Scientist: The target is a DUF2442 domain-containing protein, or possibly one domain of it: MDHAPILVHRIAPTGGRRVVIRIRGVDTVLGVAFSDQDLIEFLRRLDVPGPEDLVLGDSEVIAWQGGKPHVYEERDDV

The starting antibody Fv is: VH: QVQLVQSGAEVKETGESLNISCKVSGNSFTNYWFSWVRQMPGNGLEWMGRINAGDSETNYRPSFQGHVTISADKSTSTAYLQWRSLKASDTAMYYCARGAAKDDPDSSDGSPFDIWGQGTMVTVSS VL: EIVMTQSPLTLPVTPGAPASISCRSSQSLIYRIGLKVLDWYLQKPGQSPQLLIYLNKIRASGVPDRFSGSGSGTDFTLKISRVEAEDVGVYYCMQSYKGYDFGQGTRLEIK

This is the structural model for those sequences.
């Protein structure tokens, strides 16, 4: 797979992560996710089948950019 | 703010040649596909073909293959649609439209058309 | 070539009422991760077409949320929850999955 269509950006200074879908050179902002459930809901709204399995199963179709998967808030040194 | 600005209306006779243009403002020319779309009077939209402005790769709907030529000039950021010999049935509105960037490795062949030119009316009389 | 069939071809609507436009493709339009590669355009009178919805679900910039798309691999619907006078024009679906094919158009009219 040459690239992931779902891009989860770095954690924003205000918290949360911008979620972008990139298909055929077109980027679309789906929203800002504050949890895995938010990300799952963005994909469900697009009628993506099995969005829970994609997100919770660490599917290659999701690229986590600039932060750990499943983390949506910047933390002190935890 | 990308704009597609097309050349003006044309009134021609059958058998004449014609070259209409679509000038792209801004910095989004050489990596994008540009399509031509025909709208015959009182009818819907019909995709004719496309060109990537960077490498001049072209794809045509088979019914237009050999009847029209699509080209691009990188130095002027302009795409062209050209006829060697116009027919009366070429009377239509012609739109240019911007598609996706070419370097998408997933390549299904298409994309939405997010930016459209204002259209060029071509009238061909015998 | 994928044949795109719209219905109705003309849709008169009372202002404020909902509207639905159907689009059927001759082949499935399902792409990566189950996305449906179907786009909707509006051509207002005297204007160029404008993109309304792409990937069946995503509204283009500036498109009000009263417009929504739904459907499955071959059967798609554009819905307008409350029609306004500015919505008058011809609506086209387009597949951009394998090449480019438009539906024949649906003229939305205020009655």
């Amino acid at each position: 797979m040459d690239h992931a269509p779902i891009l989860v950006h770095r954690i924003a200074p205000t918290g949360g992560r911008r979620v972008v879908i990139r298909i055929r050179g077109v980027d679309t902002v789906l929203g800002v996710a504050f949890s895995d459930q938010d990300l799952i809901e963005f994909l469900r709204r697009l009628d993506v089948p099995g969005p829970e399995d994609l997100v919770l199963g660490d599917s290659e179709v999701i690229a986590w950019q600039g932060g750990k998967p499943h983390v949506y808030e910047e933390r002190d040194d935890v | 703010q990308v704009q597609l600005v097309q050349s003006g209306a044309e009134v021609k006779e059958t058998g004449e040649s014609l070259n209409i243009s679509c000038k792209v403002s801004g910095n989004s020319f050489t990596n994008y596909w540009f399509s031509w779309v025909r709208q015959m009077p009182g009818n819907g939209l019909e995709w004719m073909g496309r060109i990537n402005a960077g490498d001049s790769e072209t794809n045509y709907r088979p019914s237009f293959q050999g009847h029209v030529t699509i080209s691009a000039d990188k130095s002027t950021s302009t795409a062209y649609l050209q006829w060697r010999s116009l027919k009366a049935s070429d009377t239509a509105m012609y739109y240019c439209a911007r598609g996706a960037a070419k370097d998408d490795p997933d390549s299904s062949d298409g994309s939405p058309f997010d930016i459209w030119g204002q259209g060029t009316m071509v009238t061909v009389s015998s | 070539e994928i044949v795109m069939t719209q219905s109705p071809l003309t849709l008169p609507v009372t202002p404020g009422a909902p509207a639905s436009i159907s689009c059927r493709s001759s082949q499935s339009l399902i792409y990566r991760i189950g996305l449906k590669v179907l786009d909707w355009y509006l051509q207002k009178p005297g204007q160029s077409p404008q993109l309304l919805i792409y990937l069946n679900k995503i509204r283009a910039s500036g498109v009000p949320d009263r417009f929504s798309g739904s459907g499955s691999g071959t059967d798609f619907t554009l819905k307008i929850s409350r029609v306004e006078a500015e919505d008058v024009g011809v609506y086209y679906c387009m597949q951009s999955y394998k090449g480019y094919d438009f539906g024949q158009g649906t003229r939305l009219e205020i009655k």

All structures and effects here are computed, not measured by experiment.

Scientist: Numbering sequentially along each chain, light K57 rests against target L46. Is K to N at position 57 a neutral change?

Colleague: Yes, it is predicted to be neutral, so the parent stays. Asparagine keeps the L46 contact and hydrogen-bonds to the target's R45 backbone, but light L35 loses target I21, perhaps offsetting that gain.

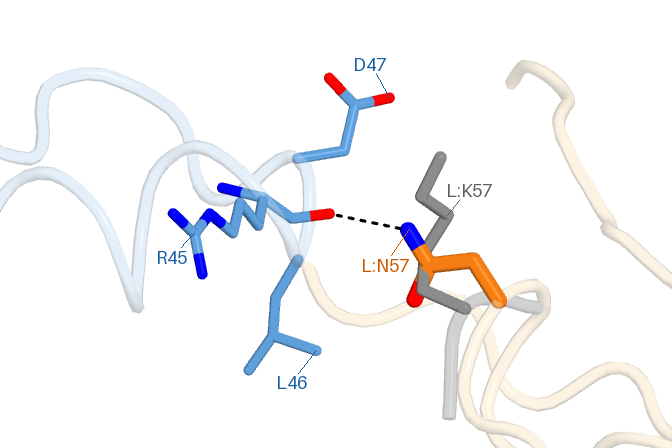
Light K to N at position 57 beside target R45, L46 and D47, with the old side chain gray, the new one orange and the target blue. These views use one predicted model apiece and draw its polar contacts as dashes; some don't hold up in repeat predictions, and the text doesn't count them.

Scientist: In the heavy CDR3 loop, A100 grazes target R24 and V26, P105 contacts target H3, and S108 grazes R24. Is binding impaired by A to H at 100, P to G at 105 and S to D at 108?

Colleague: No, predicted binding is preserved, and the parent stays. The pose shifts and histidine settles against V26, while the other two make no lasting contact.

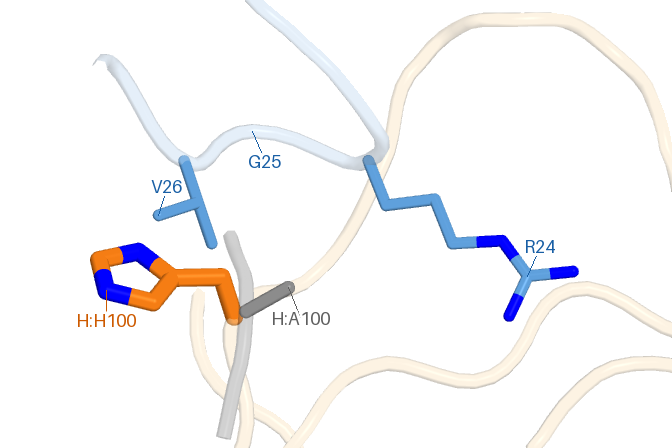
Heavy A to H at position 100, with target R24, G25 and V26.

Scientist: Light I33 nestles among target P5, I6, V48 and V61. Characterise the effect of I to W at position 33.

Colleague: Unfavourable: predicted binding suffers. Tryptophan keeps P5 and V61 and reaches I23, but loses I6 and V48, while light R32 loses target H3 and P5. The ring is probably too bulky for this hydrophobic patch.

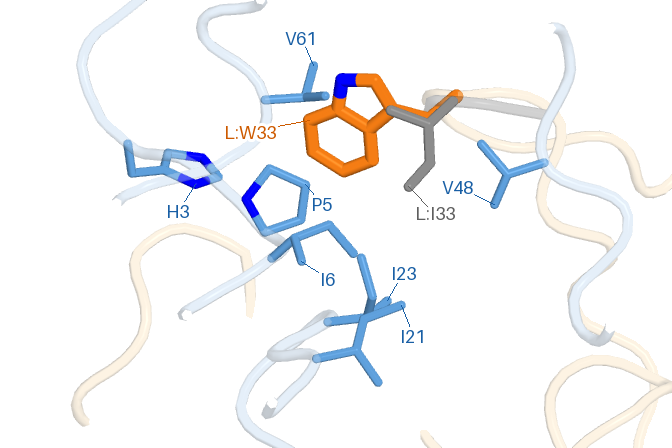
Light I to W at position 33, with target P5, I6, I23, V48 and V61.

Scientist: Heavy K102 and D109 have no lasting target contacts. Can a variant with K to E at 102 and D to G at 109 out-bind the parent?

Colleague: Yes, it is predicted to, and it becomes the parent. In a shifted pose, glutamate lies against target R24 and G25, hydrogen-bonding to the G25 backbone, and heavy S111 bonds to the R24 backbone. An acid may suit this arginine-rich region, though neither substitution is isolated.

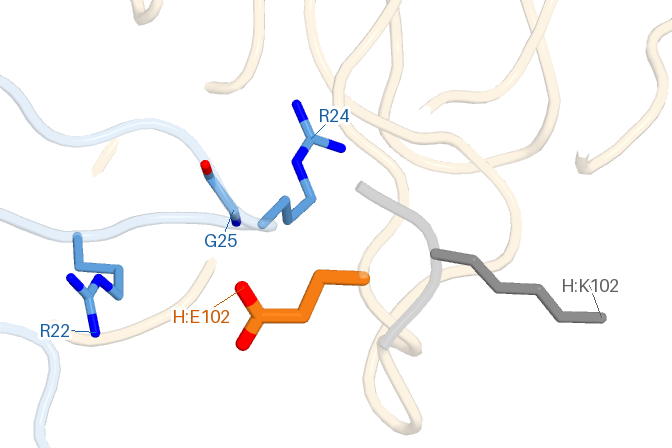
Heavy K to E at position 102, with target R22, R24 and G25.

Scientist: Heavy A100 now touches target G25, and S111 has that R24 bond. Are A to P at 100 and S to D at 111 neutral together?

Colleague: Yes, in the model, so neither is kept. The pose moves and proline pairs backbones with target D27, but position 111 loses contact and heavy E102 loses its G25 bond, apparently an even trade.

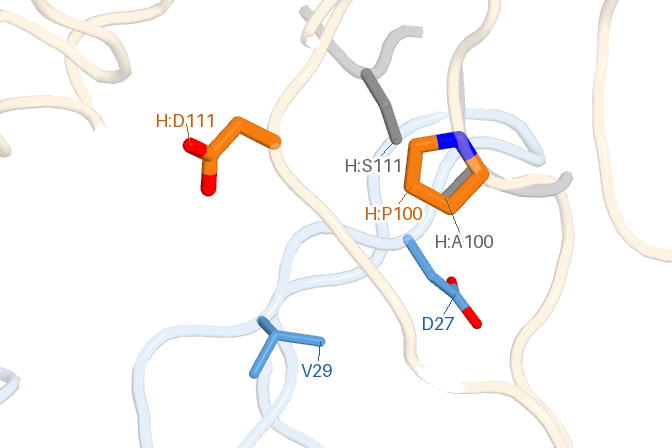
Heavy A to P at 100 and S to D at 111 near target D27 and V29, with the old binder laid onto the new pose.

Scientist: Heavy F34, G99 and S108 make no persistent target contact. Is binding impaired by F to I at 34, G to S at 99 and S to D at 108?

Colleague: Not at all; predicted binding is enhanced, and all three carry forward. None gains a stable contact, so the contacts don't explain it.

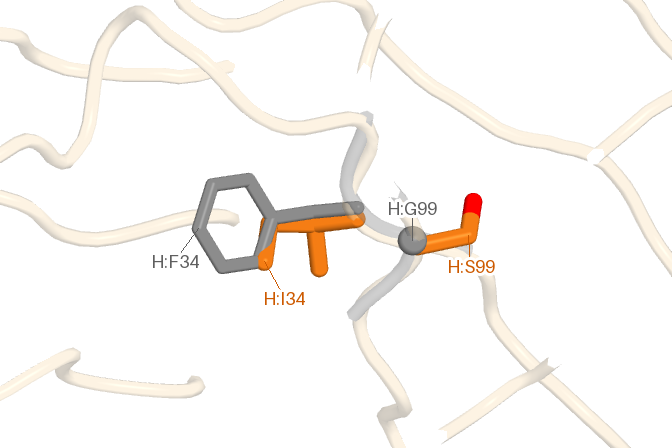
Heavy F to I at 34 and G to S at 99, with no target residue close enough to draw.

Scientist: Heavy D104 also lacks a stable contact. What is the effect of D to I at position 104?

Colleague: Strongly unfavourable: predicted binding suffers badly. Isoleucine reaches target H3, R22 and G25, but the pose shifts, several R24 contacts disappear, and heavy E102 approaches the like-charged target D27. That rearrangement seems to outweigh the new contacts.

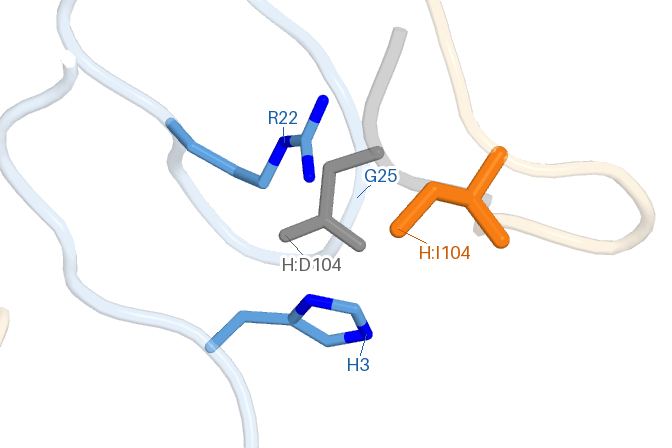
Heavy D to I at position 104 near target H3, R22 and G25, with the old binder laid onto the new pose.

Scientist: Heavy S107 skims target R24, heavy G110 bonds to it through the backbone, and light G34 skims target D47 and P49. Can heavy S to Y at 107, heavy G to A at 110 and light G to A at 34 beat the parent?

Colleague: No, the variant is predicted to fall short. Tyrosine's backbone bonds to target R18 and light A34 meets P49, but the pose shifts and position 110 loses its bond. Light I33 and L35 also lose target P5 and I23, which may contribute.

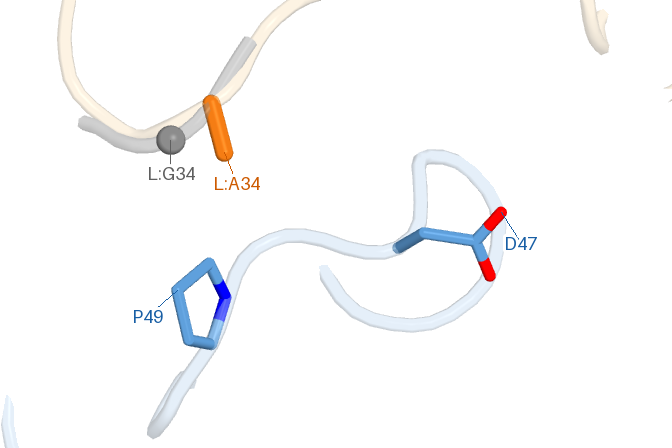
Light G to A at position 34, with target D47 and P49.

Scientist: Heavy P112 only brushes target V26. Is P to L at position 112 neutral?

Colleague: No, it is predicted to be beneficial, and it joins the parent. Leucine sits against V26 in a shifted pose, where heavy W33 and R50 bond to the target's G25 and R24 backbones. Hydrophobic contact and a reseated loop plausibly outweigh the losses, including heavy G110's bond to R24.

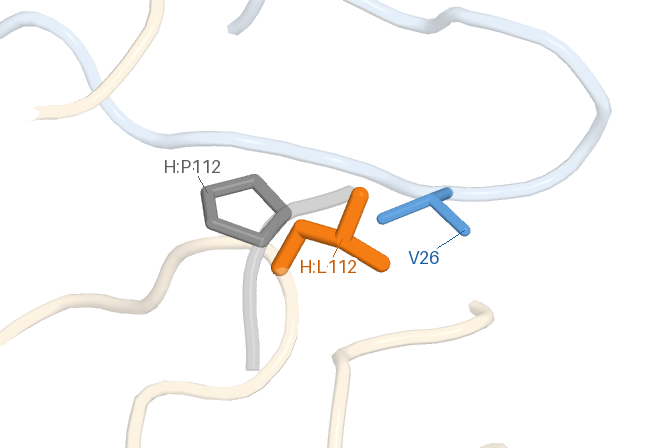
Heavy P to L at position 112 near target V26, with the old binder laid onto the new pose.

Scientist: Heavy E102 now only grazes target R22 and D27. Does reverting E to K at position 102 impair binding?

Colleague: No, modelled binding is preserved, and glutamate stays. Lysine grazes the same pair, suggesting that charge here matters little in this pose.

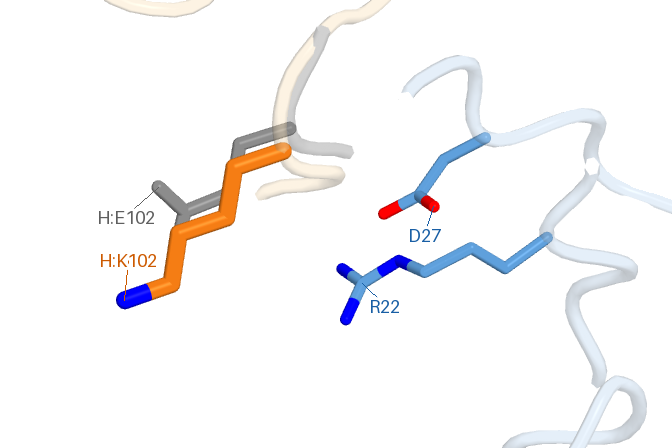
Heavy E to K at position 102, with target R22 and D27.

Scientist: Light Y31 leans on target I23, G34 skims L46, D47 and P49, and V37 skims I23. Characterise Y to R at 31, G to N at 34 and V to T at 37.

Colleague: Neutral: predicted binding is unaltered, and so is the parent. Asparagine bonds to the D47 backbone and threonine meets I23. Arginine retains I23 but approaches target R24, where repulsion may cancel the gains.

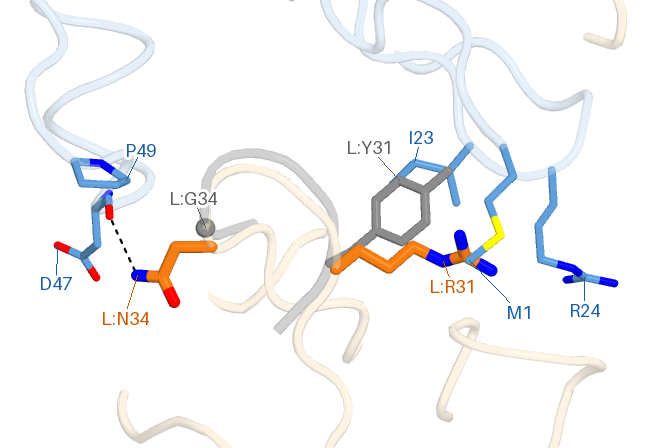
Light Y to R at 31 and G to N at 34, with target I23, R24, D47 and P49.

Scientist: Heavy D108 brushes target R18, heavy L112 contacts V26, and light I58 contacts L46. Can heavy D to T at 108, heavy L to I at 112 and light I to Y at 58 out-bind the parent?

Colleague: No, the prediction is a tie, so none is kept. Tyrosine spreads across target L30, R45 and L46 and bonds to the F42 backbone. Isoleucine's looser contact with V26 may offset that.

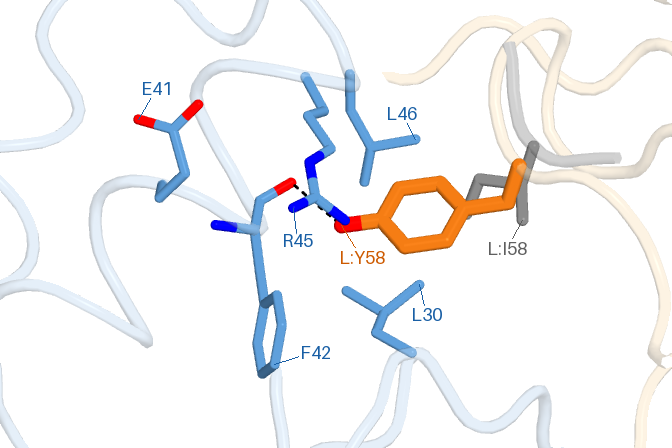
Light I to Y at position 58, with target L30, F42, R45 and L46.

Scientist: Heavy A100 pairs backbones with target D27, heavy D104's backbone bonds to R18, and light S96 skims I23 and R24. Is it neutral to combine heavy A to P at 100, heavy D to K at 104 and light S to D at 96?

Colleague: No, a benefit is predicted, and this becomes the parent. Proline keeps the D27 pairing, while lysine only grazes R18. Light D96 forms a salt bridge with R24, and heavy E102 forms one with target R22. These charge pairs may help, though no substitution is isolated.

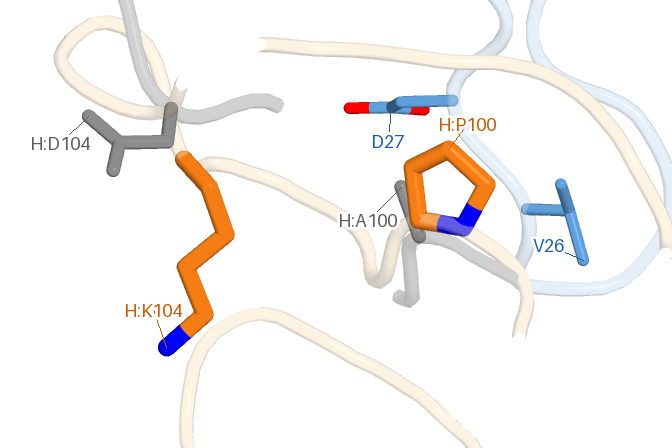
Heavy A to P at 100 and D to K at 104, with target V26 and D27.

Scientist: Light K36 bonds to the target's D47 backbone, L55 contacts L46, and K57 salt-bridges D47. Is binding impaired by K to E at 36, L to I at 55 and K to Q at 57?

Colleague: Yes, it is predicted to be impaired. Glutamate loses contact, isoleucine moves to target I23, and glutamine bonds to the L46 backbone. The pose shifts, breaking the heavy W33 and R50 bonds. Removing both positive charges beside D47 is a plausible cause.

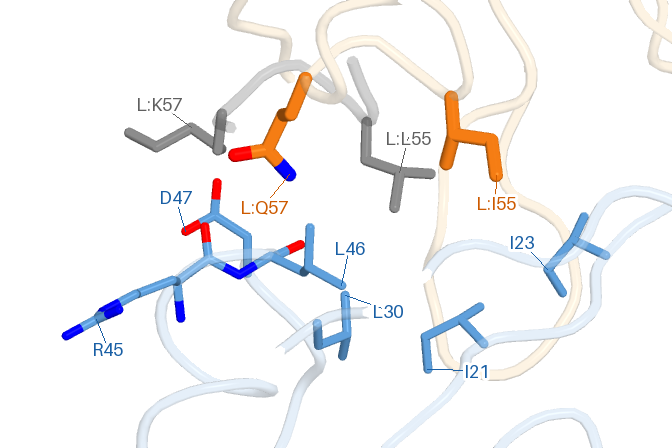
Light K to Q at 57 and L to I at 55, with target I23, L46 and D47.

Scientist: Heavy E102 touches target R22, G25 and D27, with its salt bridge and a backbone bond to G25. What about E to D there, with light K to Y at 57, the lysine bridging D47?

Colleague: Predicted binding is unaltered, and the parent stands. Aspartate keeps the G25 bond but loses the salt bridge. Tyrosine hydrogen-bonds to D47, and light K36 takes over that bridge, probably compensating.

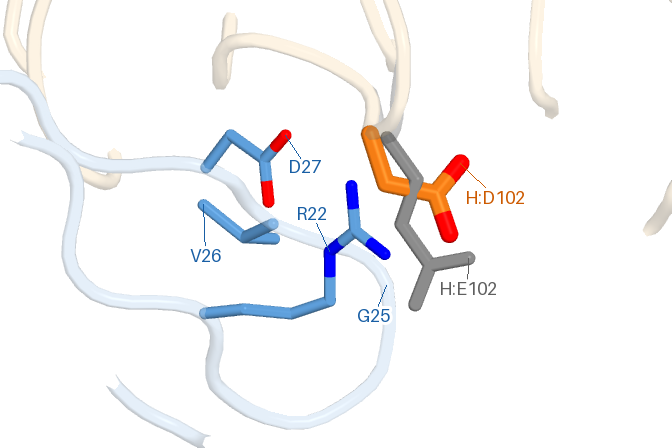
Heavy E to D at position 102, with target R22, G25 and D27.

Scientist: Light G99's backbone bonds to target R24, and light Y100 lies against it. Can light G to K at 99 and Y to F at 100, with heavy E to T at 102 beside target R22, beat the parent?

Colleague: No, the prediction falls far short. Both light positions lose R24, as does heavy R50, and threonine lacks the R22 bridge and G25 bond. Dismantling the contacts around R24 is a likely contributor.

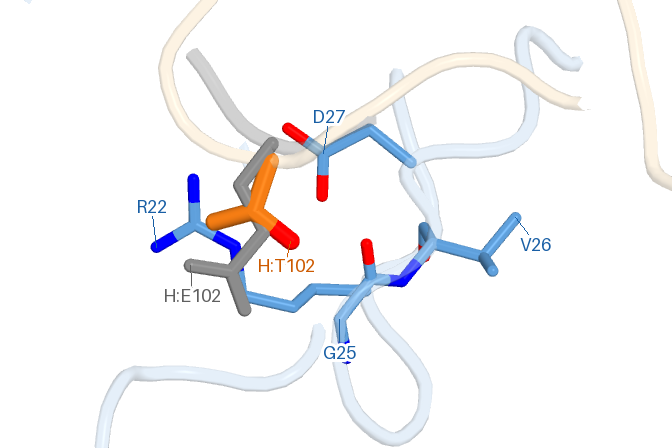
Heavy E to T at position 102, with target R22, G25 and D27.

Scientist: Light K36 and K57 hold target D47, and light D96 bridges R24. Are K to R at both 36 and 57, plus D to Y at 96, neutral?

Colleague: Yes, they are modelled as neutral and not kept. The arginines retain D47 and add contacts around it. Tyrosine meets target I23, while light 96, 99 and 100 all lose R24, so the gains apparently cover that loss.

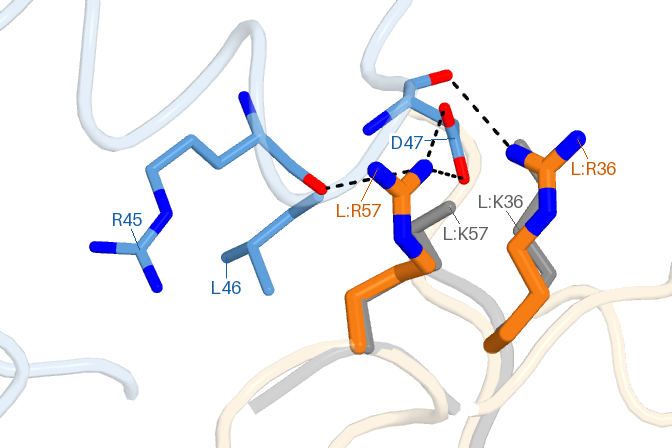
Light K to R at 57 and at 36, with target R45, L46 and D47.

Scientist: Heavy G110 pairs backbones with target V29, light L55 contacts L46, and light D96 bridges R24. Is binding impaired by heavy G to W at 110, light L to D at 55 and light D to Q at 96?

Colleague: Yes, severely, in the prediction. All three engage R24 in a shifted pose, but the V29 and L46 contacts go, along with the heavy W33 and R50 bonds. Bulk at 110 or charge at 55 may displace the binder.

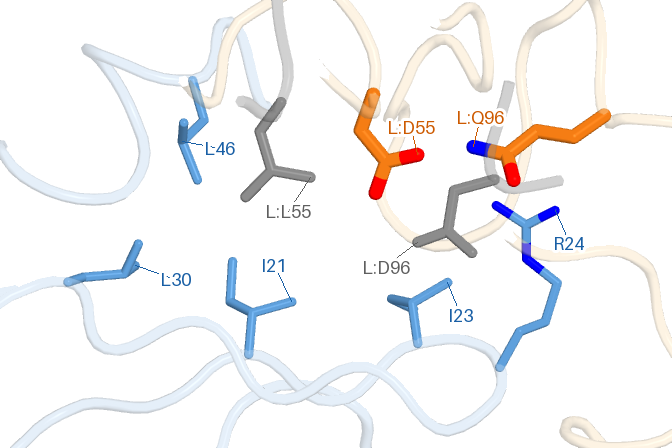
Light L to D at 55 and D to Q at 96, with target I23, R24 and L46.

Scientist: Which design is best overall?

Colleague: The current parent, predicted to bind far better than the start, with a confidently modelled interface: VH: QVQLVQSGAEVKETGESLNISCKVSGNSFTNYWISWVRQMPGNGLEWMGRINAGDSETNYRPSFQGHVTISADKSTSTAYLQWRSLKASDTAMYYCARSPAEDKPDSDGGSLFDIWGQGTMVTVSS VL: EIVMTQSPLTLPVTPGAPASISCRSSQSLIYRIGLKVLDWYLQKPGQSPQLLIYLNKIRASGVPDRFSGSGSGTDFTLKISRVEAEDVGVYYCMQDYKGYDFGQGTRLEIK

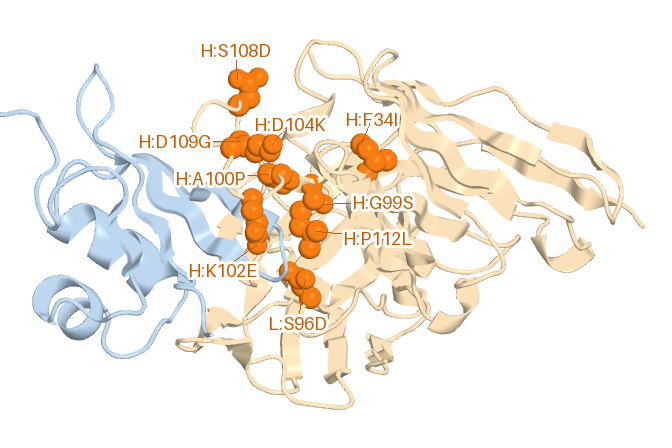
The final complex, with the target pale blue, the binder pale orange and side chains that differ from the start as orange spheres.

Scientist: What does this target want from a binder?

Colleague: The predictions favour aliphatic side chains on its hydrophobic patches: light I33 among target P5, I6, V48 and V61, light L35 and L55 against L46, and leucine at heavy 112 near V26. They favour hydrogen bonds to the target's backbone from R24 to V29, through heavy W33, R50, P100, E102 and G110.

Acids at light 96 and heavy 102 suit target R24 and R22, and a positive charge at light 36 or 57 suits D47, although individual salt bridges appear replaceable.

They disfavour tryptophan at light 33 and isoleucine at heavy 104. Replacing the glycines at heavy 110 or light 99 also looks risky, though that evidence comes only from combined substitutions.